# Fitting a nanobody to a DUF4440 domain-containing protein

The starting design is a nanobody of 121 residues that rests against its target, a DUF4440 domain-containing protein, using its CDR2 and CDR3 loops and part of its framework. Every structure and outcome here is computed rather than measured.

Target: MSFSGAFTDLNARFTETVNGHDPHRWAALFSEDAVLIPAGEPSVTGRAGIETWAEGAMKIWNHLEIHDGGSCSTEGDVVWEQGTWTGNINVPDAKETMDISGNFLLVAEKEGSALRIKAHTWSVNPPN

Starting design: QVQLVESGGALVQPGGSLRLSCAASGFIFSDDMMRWYRQAPGKEREWVAYINEHLRHISYEDSVKGRFTISRDDARNTVYLQMNSLKPEDTAVYYCAKAPSPFAMPEGASWGQGTQVTVSS

Predicted structure:
């Protein structure tokens, strides 16, 4: 299975754009008709809507790490990966932060030698 | 539709205590987070306390820490704010609120009508 170039690059750019607080570049990772399904929130359809959502979300999210070692499938034109993540967020309204973690699923389409996100969702684990 | 109804506001003397209640309906109470805000005359609405059951996290604005306690009763779909050692600066209309998401700012929150707390001699 040789997906490390495509998903490794996608995960790196995903992380870079979240941590760089760049909603436009982050949304550009998504296809024009993509669906975002944020934990505990209504879904957001379309790259433009996803960018608008990210403008708010990046005020909350301080840092994100995506962890390798999950599973994936790279057969066909539609591919997917799942894995875990850790992050740090601002607690809304409070002057404090907290560490959180969870799982994710990402479905992408091959576009030439690159991937474009078609659907993305995640869950948040309760703390131990 | 989300409905939030605050009660328990009253006129009290400094140093007194009150317990505010917020009865909630129209959503799955046990899976959501609840917040208390207050608005004094001529001031912006300010956050007071936060409880997020999923993340098992409770937080308070600095000026009320140690005096106020937020809690919830899932069987009654009610969130409480126990207010002790009340000061004149605590005079405000108190609102409970439900955010659209545990990770969202309060923009788009559902609000109650508020309950008046007055602390005066």
């Amino acid at each position: 299975m040789s997906f490390s170039g495509a998903f490794t690059d996608l995960n790196a750019r995903f992380t870079e754009t979240v941590n760089g607080h760049d909603p436009h570049r982050w949304a550009a990772l998504f296809s024009e008709d993509a669906v975002l399904i944020p934990a505990g929130e209504p879904s957001v359809t379309g790259r433009a809507g996803i960018e608008t959502w990210a403008e708010g979300a990046m005020k909350i999210w301080n840092h994100l790490e995506i962890h390798d070692g999950g599973s994936c499938s790279t057969e066909g034109d539609v591919v997917w990966e799942q894995g875990t993540w850790t992050g740090n967020i601002n607690v809304p309204d409070a002057k404090e932060t907290m560490d959180i973690s969870g799982n994710f699923l990402l479905v992408a389409e091959k576009e030439g030698s690159a991937l474009r996100i078609k659907a993305h969702t995640w869950s948040v684990n309760p703390p131990n | 539709q989300v409905q939030l109804v605050e009660s328990g506001g009253a006129l009290v003397q400094p140093g007194g205590s009150l317990r505010l209640s917020c009865a909630a309906s129209g959503f799955i109470f046990s899976d959501d987070m609840m917040r208390w805000y207050r608005q004094a005359p001529g001031k912006e609405r300010e956050w007071v306390a936060y409880i997020n059951e999923h993340l098992r996290h409770i937080s308070y604005e600095d000026s009320v820490k140690g005096r106020f306690t937020i809690s919830r009763d899932d069987a009654r779909n009610t969130v409480y704010l126990q207010m002790n050692s009340l000061k004149p600066e605590d005079t405000a209309v108190y609102y409970c609120a439900k955010a659209p998401s545990p990770f969202a700012m309060p923009e788009g929150a559902s609000w109650g009508q508020g309950t008046q707390v007055t602390v005066s001699s």

Residues are numbered sequentially along each chain, with no antibody scheme. In the framework, Y37 hydrogen-bonds to target D93, and W47 lies against target D93 and A94. In CDR2, Y50 meets target V91, L55 and H57 share target M98, and S59 hydrogen-bonds to target E96, while H54 and R56 bond to the target backbone at V124 and P127. In CDR3, S101 hydrogen-bonds to target E41, F103 covers target I89 and V124, M105 reaches target I60 and P92, and P106 leans on target D93.

## 1. L55V and S101H

Which is predicted to bind more tightly, the design with L55V and S101H or the starting design? The starting design. Valine shortens the side chain lying on target M98, and histidine puts a ring where serine bonds to target E41. The new design cannot be placed reliably on the target, so its contacts are unknown, and neither change is kept.

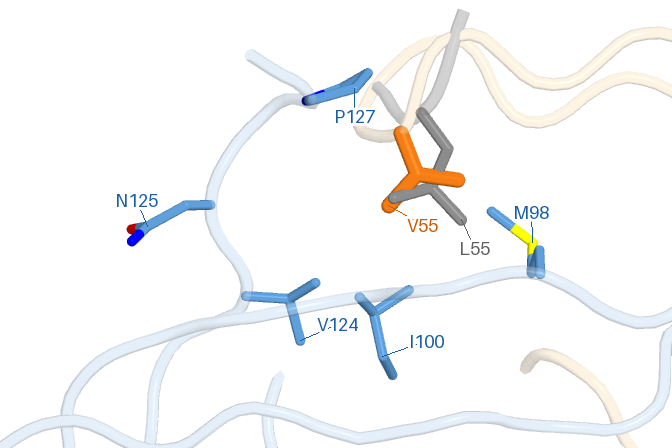
Binder L55V near target M98, I100, V124, N125 and P127, with the old side chain gray, the new one orange and target residues blue. Throughout, dashed lines are the polar contacts of just the one model drawn; some don't hold up in repeat predictions, and the text doesn't count them.

## 2. M105G

Does predicted binding rise after M105G? No, it stays about flat. Glycine gives up methionine's contact with target I60 and only grazes target P92. The long side chain seems to contribute little, but removing it brings no gain, so the starting design stays.

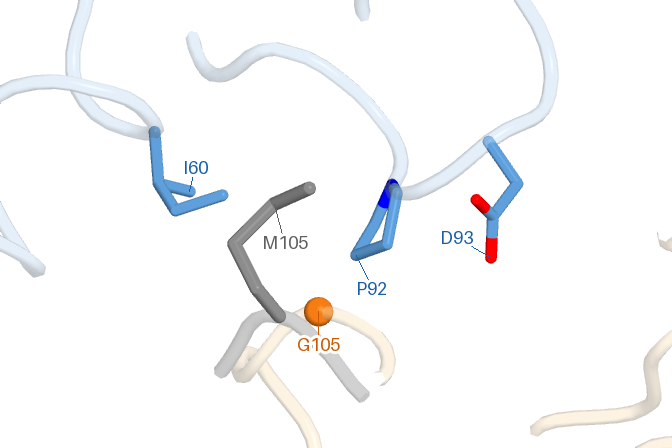
Binder M105G beside target I60, P92 and D93.

## 3. S101Y

Would you expect S101Y to improve on the best design so far? No, the two are predicted to be roughly equal. Tyrosine loses serine's hydrogen bond to target E41 but lies against both E41 and neighboring P42. The broader contact may offset the lost bond. Serine stays.

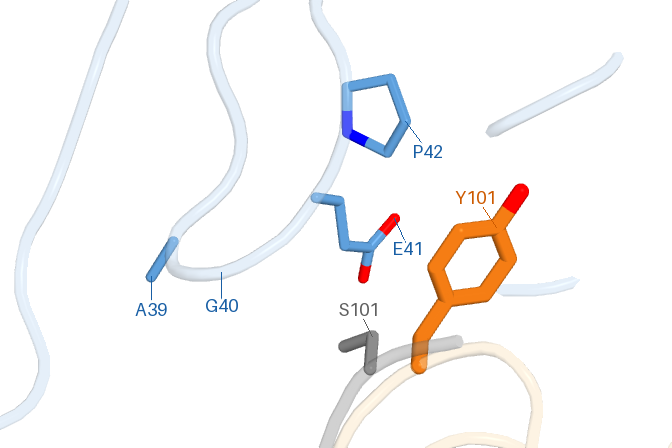
Binder S101Y beside target A39, G40, E41 and P42.

## 4. R56L and A104P

Tighter or looser binding after R56L and A104P? Looser, by prediction. Leucine's side chain cannot reproduce arginine's hydrogen bond to the backbone of target P127, and proline constrains CDR3 where alanine brushes target P92. Either could be responsible, and there is no dependable structure to tell them apart. Both are dropped.

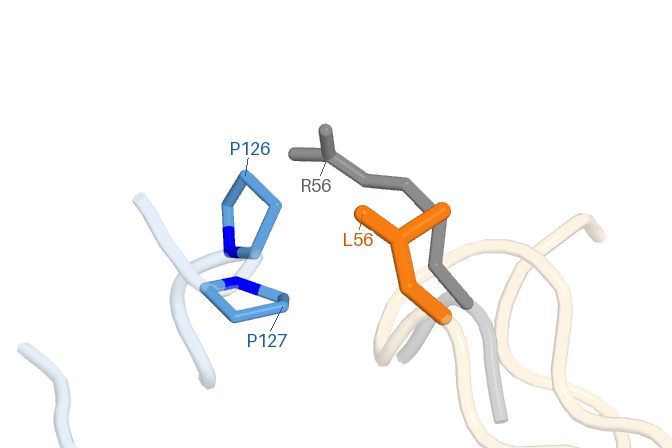
Binder R56L next to target P126 and P127.

## 5. R35Y, S59I, P102Y and M105T

Do R35Y, S59I, P102Y and M105T weaken or strengthen the modelled association? They do neither. In CDR1, Y35 turns a faint contact into a hydrogen bond with the backbone of target P92. Y102 reaches target V124, and the unchanged F103 gains target W61, I100 and W122. However, I59 lies against target V91 and E96 without serine's hydrogen bond, and T105 only skims target G56 and I60. Gains and losses may cancel, and the set is left behind.

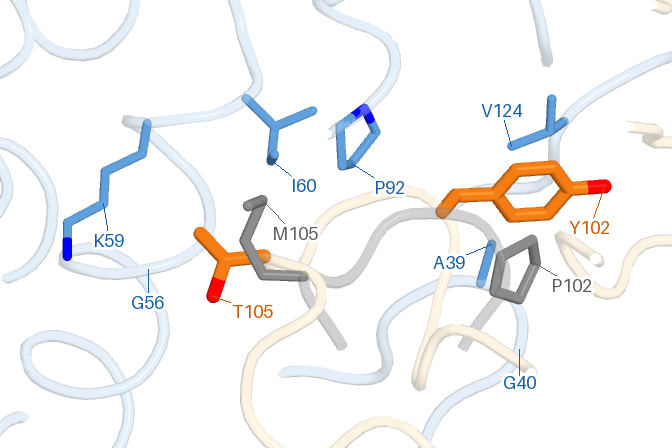
Binder P102Y and M105T among target A39, G40, G56, K59, I60, P92 and V124.

## 6. L55S and S59H

Compare the design carrying L55S and S59H with the best design so far: which is predicted to bind more tightly? The best so far, still the starting design. Serine removes the hydrophobic bulk facing target M98, while histidine replaces the small hydroxyl bonded to target E96. Both are plausible costs, but the new design's placement is too uncertain to confirm either.

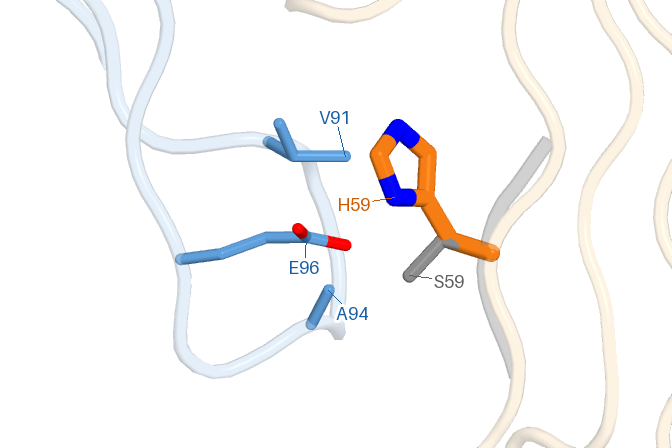
Binder S59H, laid onto the earlier design's pose, near target V91, A94 and E96.

## 7. P102T

Does computed binding rise with P102T? No, it holds roughly level. Proline just brushes target G40, and threonine does little more at target E41. Neither makes a substantial contact from this CDR3 position, which may explain the tie. Proline stays.

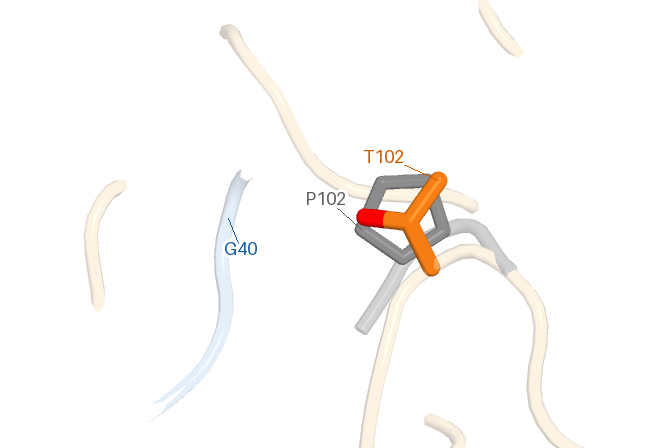
Binder P102T near target G40.

## 8. P100Q and A104T

Is the design with P100Q and A104T predicted to be an improvement? No, it is roughly equal. Glutamine adds a faint touch on target E41 to the one on target G40, and threonine, like alanine, hardly reaches target P92. Binder F103 gains target I100, but the new polar groups find no hydrogen-bond partner on the target. Neither is kept.

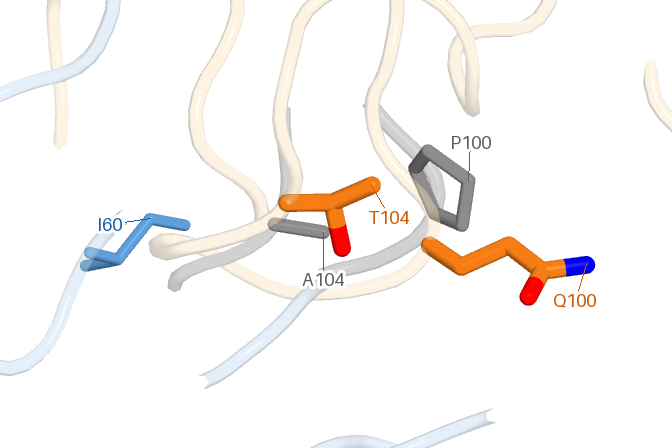
Binder P100Q and A104T with target I60.

## 9. L55Y, R56L, M105L and P106R

Is predicted binding tighter or looser after L55Y, R56L, M105L and P106R? Looser. In CDR2, a ring replaces the leucine on target M98, and the arginine bonded to target P127 disappears. In CDR3, leucine replaces the methionine on target I60 and P92, and arginine replaces the proline on target D93. That arginine might look like a good charge match, but no credible binding position emerges. The set is dropped with no single change to blame.

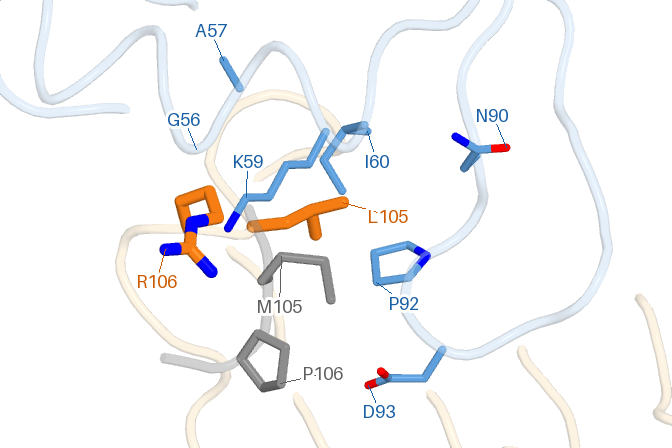
Binder M105L and P106R among target G56, A57, K59, I60, N90, P92 and D93.

## 10. R35E, Y50P, F103W and M105L

Do R35E, Y50P, F103W and M105L weaken or strengthen the association? They are predicted to weaken it, and none is kept. With no trustworthy complex, the reasons are conjecture. Glutamate may repel target D93, proline removes the ring on target V91 and may distort the binder's strand, and tryptophan may crowd target I89 and V124. Leucine at least preserves the hydrophobic character facing target I60.

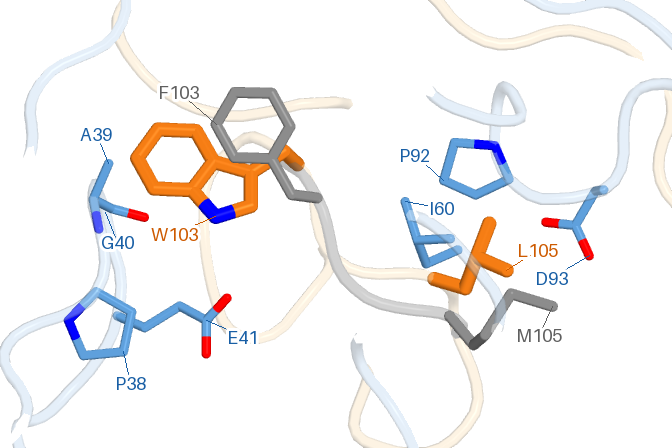
Binder F103W and M105L, laid onto the earlier design's pose, near target P38 to E41, I60, P92 and D93.

## 11. H57R and S101T

Which is computed to bind more tightly, the design with H57R and S101T or the best design so far? The new design, and both changes carry forward. Arginine keeps histidine's contact with target M98 and adds a salt bridge to target E96. Threonine rests on target G40 and loses serine's bond to target E41. The salt bridge is a plausible source of the gain, although the changes are not tested separately.

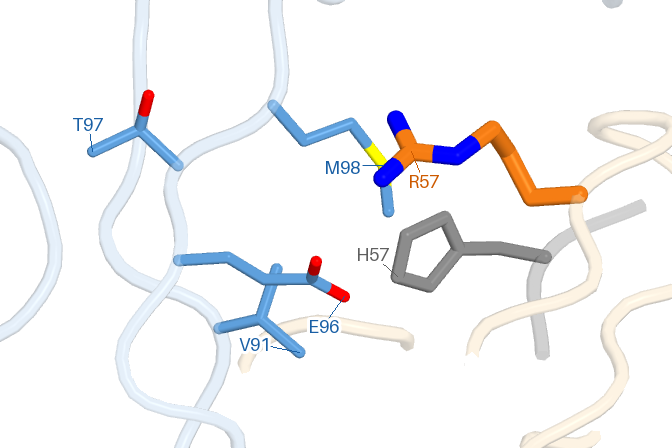
Binder H57R beside target V91, E96, T97 and M98.

## 12. D31M

Does predicted binding rise after D31M? Yes, it rises, and this becomes the best design so far. Aspartate at this CDR1 position has no lasting contact, whereas methionine reaches target V124. A flexible, nonpolar side chain probably suits that hydrophobic strand residue better than a charge does. Meanwhile, binder L55 gains target I100, and binder F103 lets go of V124.

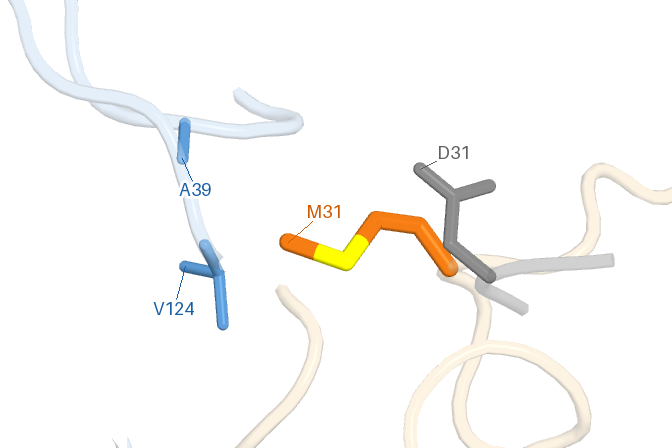
Binder D31M near target A39 and V124.

## 13. M31N

Would you expect M31N to be an improvement? No, it is a predicted step backward, so methionine stays. Asparagine loses the contact with target V124. Binder F103 returns to V124 and M105 shifts from target D93 to I60, apparently without compensating. Since both asparagine and aspartate trail methionine, nonpolar reach seems to matter beyond simply removing a charge.

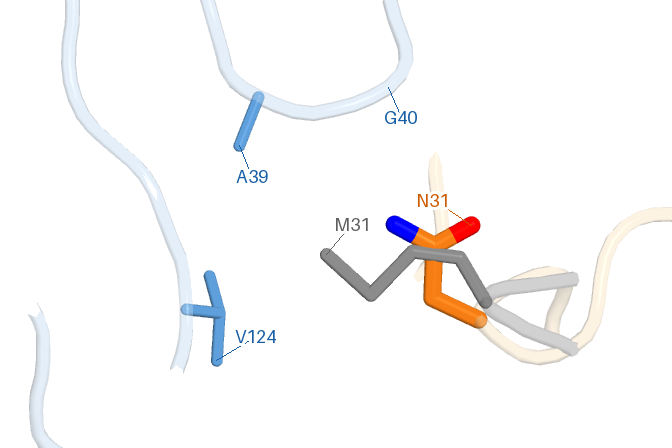
Binder M31N near target A39, G40 and V124.

## 14. Y50I and R57Y

Tighter or looser after Y50I and R57Y? Neither, really, according to the prediction. By now Y50 touches target V91 and A94 and hydrogen-bonds to target E96, while isoleucine only grazes V91. Y57 trades the salt bridge for a hydrogen bond to E96 and covers target V91 and M98. The new tyrosine may take over the old one's job, but the pair is not kept.

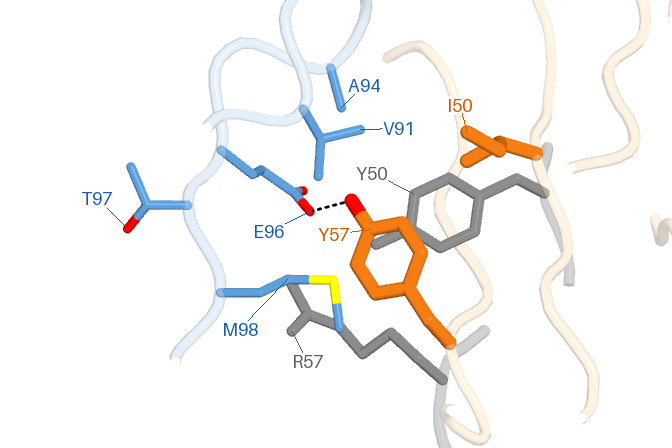
Binder R57Y and Y50I beside target V91, A94, E96, T97 and M98.

## 15. T101S, P102I, A104V and M105A

Do T101S, P102I, A104V and M105A weaken or strengthen the modelled association? They strengthen it, and all four carry forward. S101 restores the hydrogen bond to target E41, which V104 now also touches. Where proline hardly meets target A39, I102 settles against target I89 and I100, and binder F103 gains target W61 and V124. A105 gives up methionine's contacts with target P92 and D93. CDR3 seems to fit the hydrophobic surface better, though the credit belongs to the set.

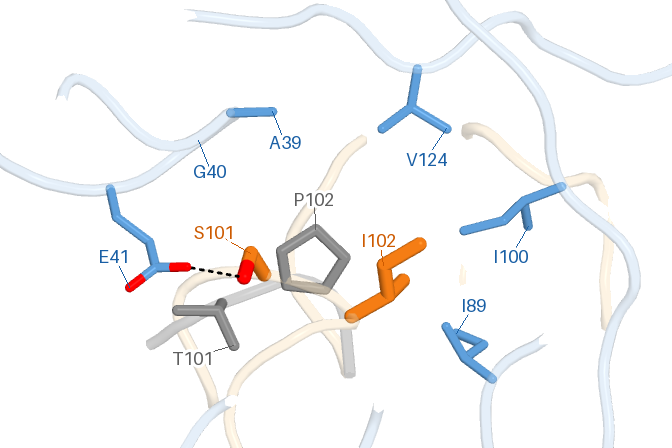
Binder P102I and T101S among target A39, G40, E41, I89, I100 and V124.

## 16. D32S and E53S

Compare the design carrying D32S and E53S with the best design so far: which is predicted to bind more tightly? The best so far, by a wide margin, so it stays. Neither position holds a contact with the target before or after, so direct contacts do not explain this. Binder M31 and H54 no longer nestle against target V124, and V104 leaves target E41, suggesting that one or both acidic residues help position the loops.

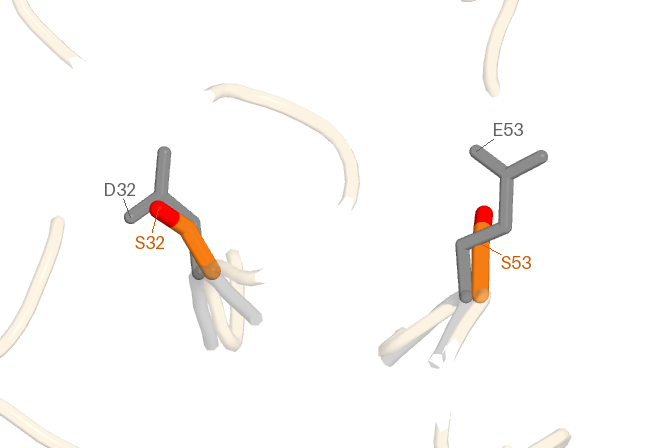
Binder D32S and E53S, with no target residue close enough to be drawn.

## 17. M31E and H54G

Does computed binding rise after M31E and H54G? No, it falls sharply, and both are dropped. Glutamate loses methionine's contacts with target A39 and V124. Glycine loses histidine's hydrogen bond to the backbone of V124 and only brushes target P126. Binder L55 also leaves target M98, and S101 loses its bond to target E41. A new bond from binder R35 to the backbone of target P92 seems too little to compensate.

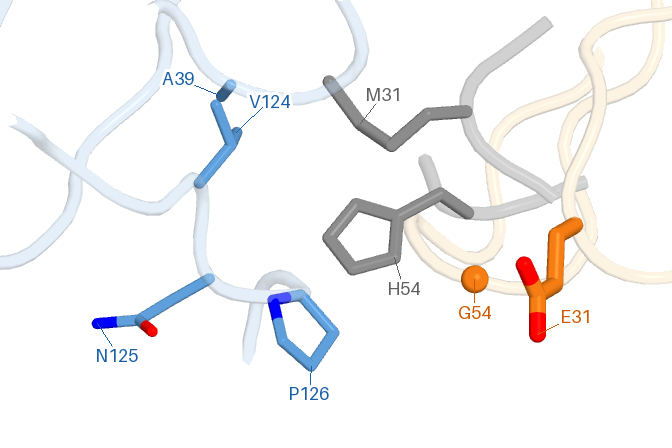
Binder H54G and M31E near target A39, V124, N125 and P126.

## 18. Y50N and S59G

Is the design with Y50N and S59G predicted to improve on the best design so far? No, it is a large step backward and is not kept. Asparagine scarcely reaches target V91, where tyrosine covers target V91, A94 and E96, and glycine holds no contact. Both positions lose their hydrogen bonds to E96, and binder I102 slips off target I100. Removing two partners of E96 together probably explains much of the fall.

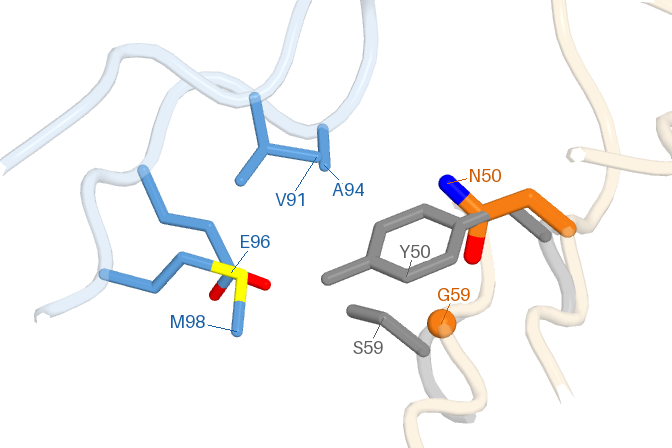
Binder Y50N and S59G beside target V91, A94, E96 and M98.

## What this target wants from a binder

Design 15 ranks best overall, with predicted binding far better than the start. It differs from the start by D31M, H57R, P102I, A104V and M105A, and its interface is modelled with confidence.

Final design: QVQLVESGGALVQPGGSLRLSCAASGFIFSMDMMRWYRQAPGKEREWVAYINEHLRRISYEDSVKGRFTISRDDARNTVYLQMNSLKPEDTAVYYCAKAPSIFVAPEGASWGQGTQVTVSS

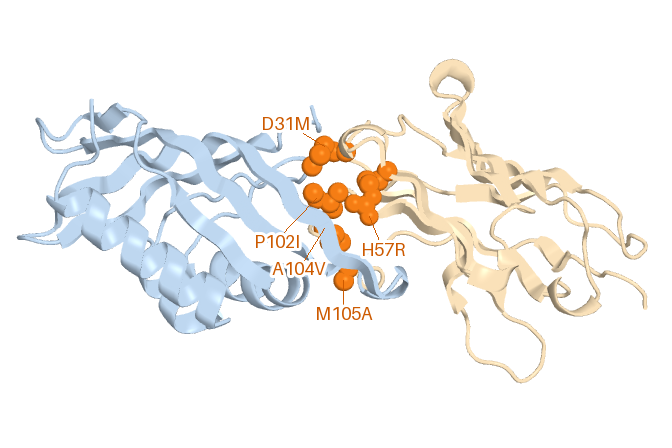
The whole final complex, with the target pale blue, the binder pale orange and side chains that differ from the start as orange spheres.

The predictions favor nonpolar side chains over the target's hydrophobic strands and nearby loops. Binder M31 covers target A39 and V124, I102 covers target I89 and I100, and F103 sits among target W61, I100, W122 and V124.

They also favor polar partners for the target's acidic residues. Target E96 takes a salt bridge from binder R57 and hydrogen bonds from Y50 and S59. Target D93 bonds to binder Y37 beside W47, and target E41 bonds to binder S101, flanked by P100 and V104. In CDR2, H54 and R56 supply hydrogen bonds to the target backbone, while L55 covers target M98.

The predictions disfavor acidic or small polar residues at binder position 31, and shrinking Y50 and S59 together. Every design that replaces binder H54, L55 or R56 fares worse, though always alongside other changes. Positions 101 and 105 are more forgiving, and 105 can be small. Binder D32 and E53 appear best left in place, even though neither steadily touches the target.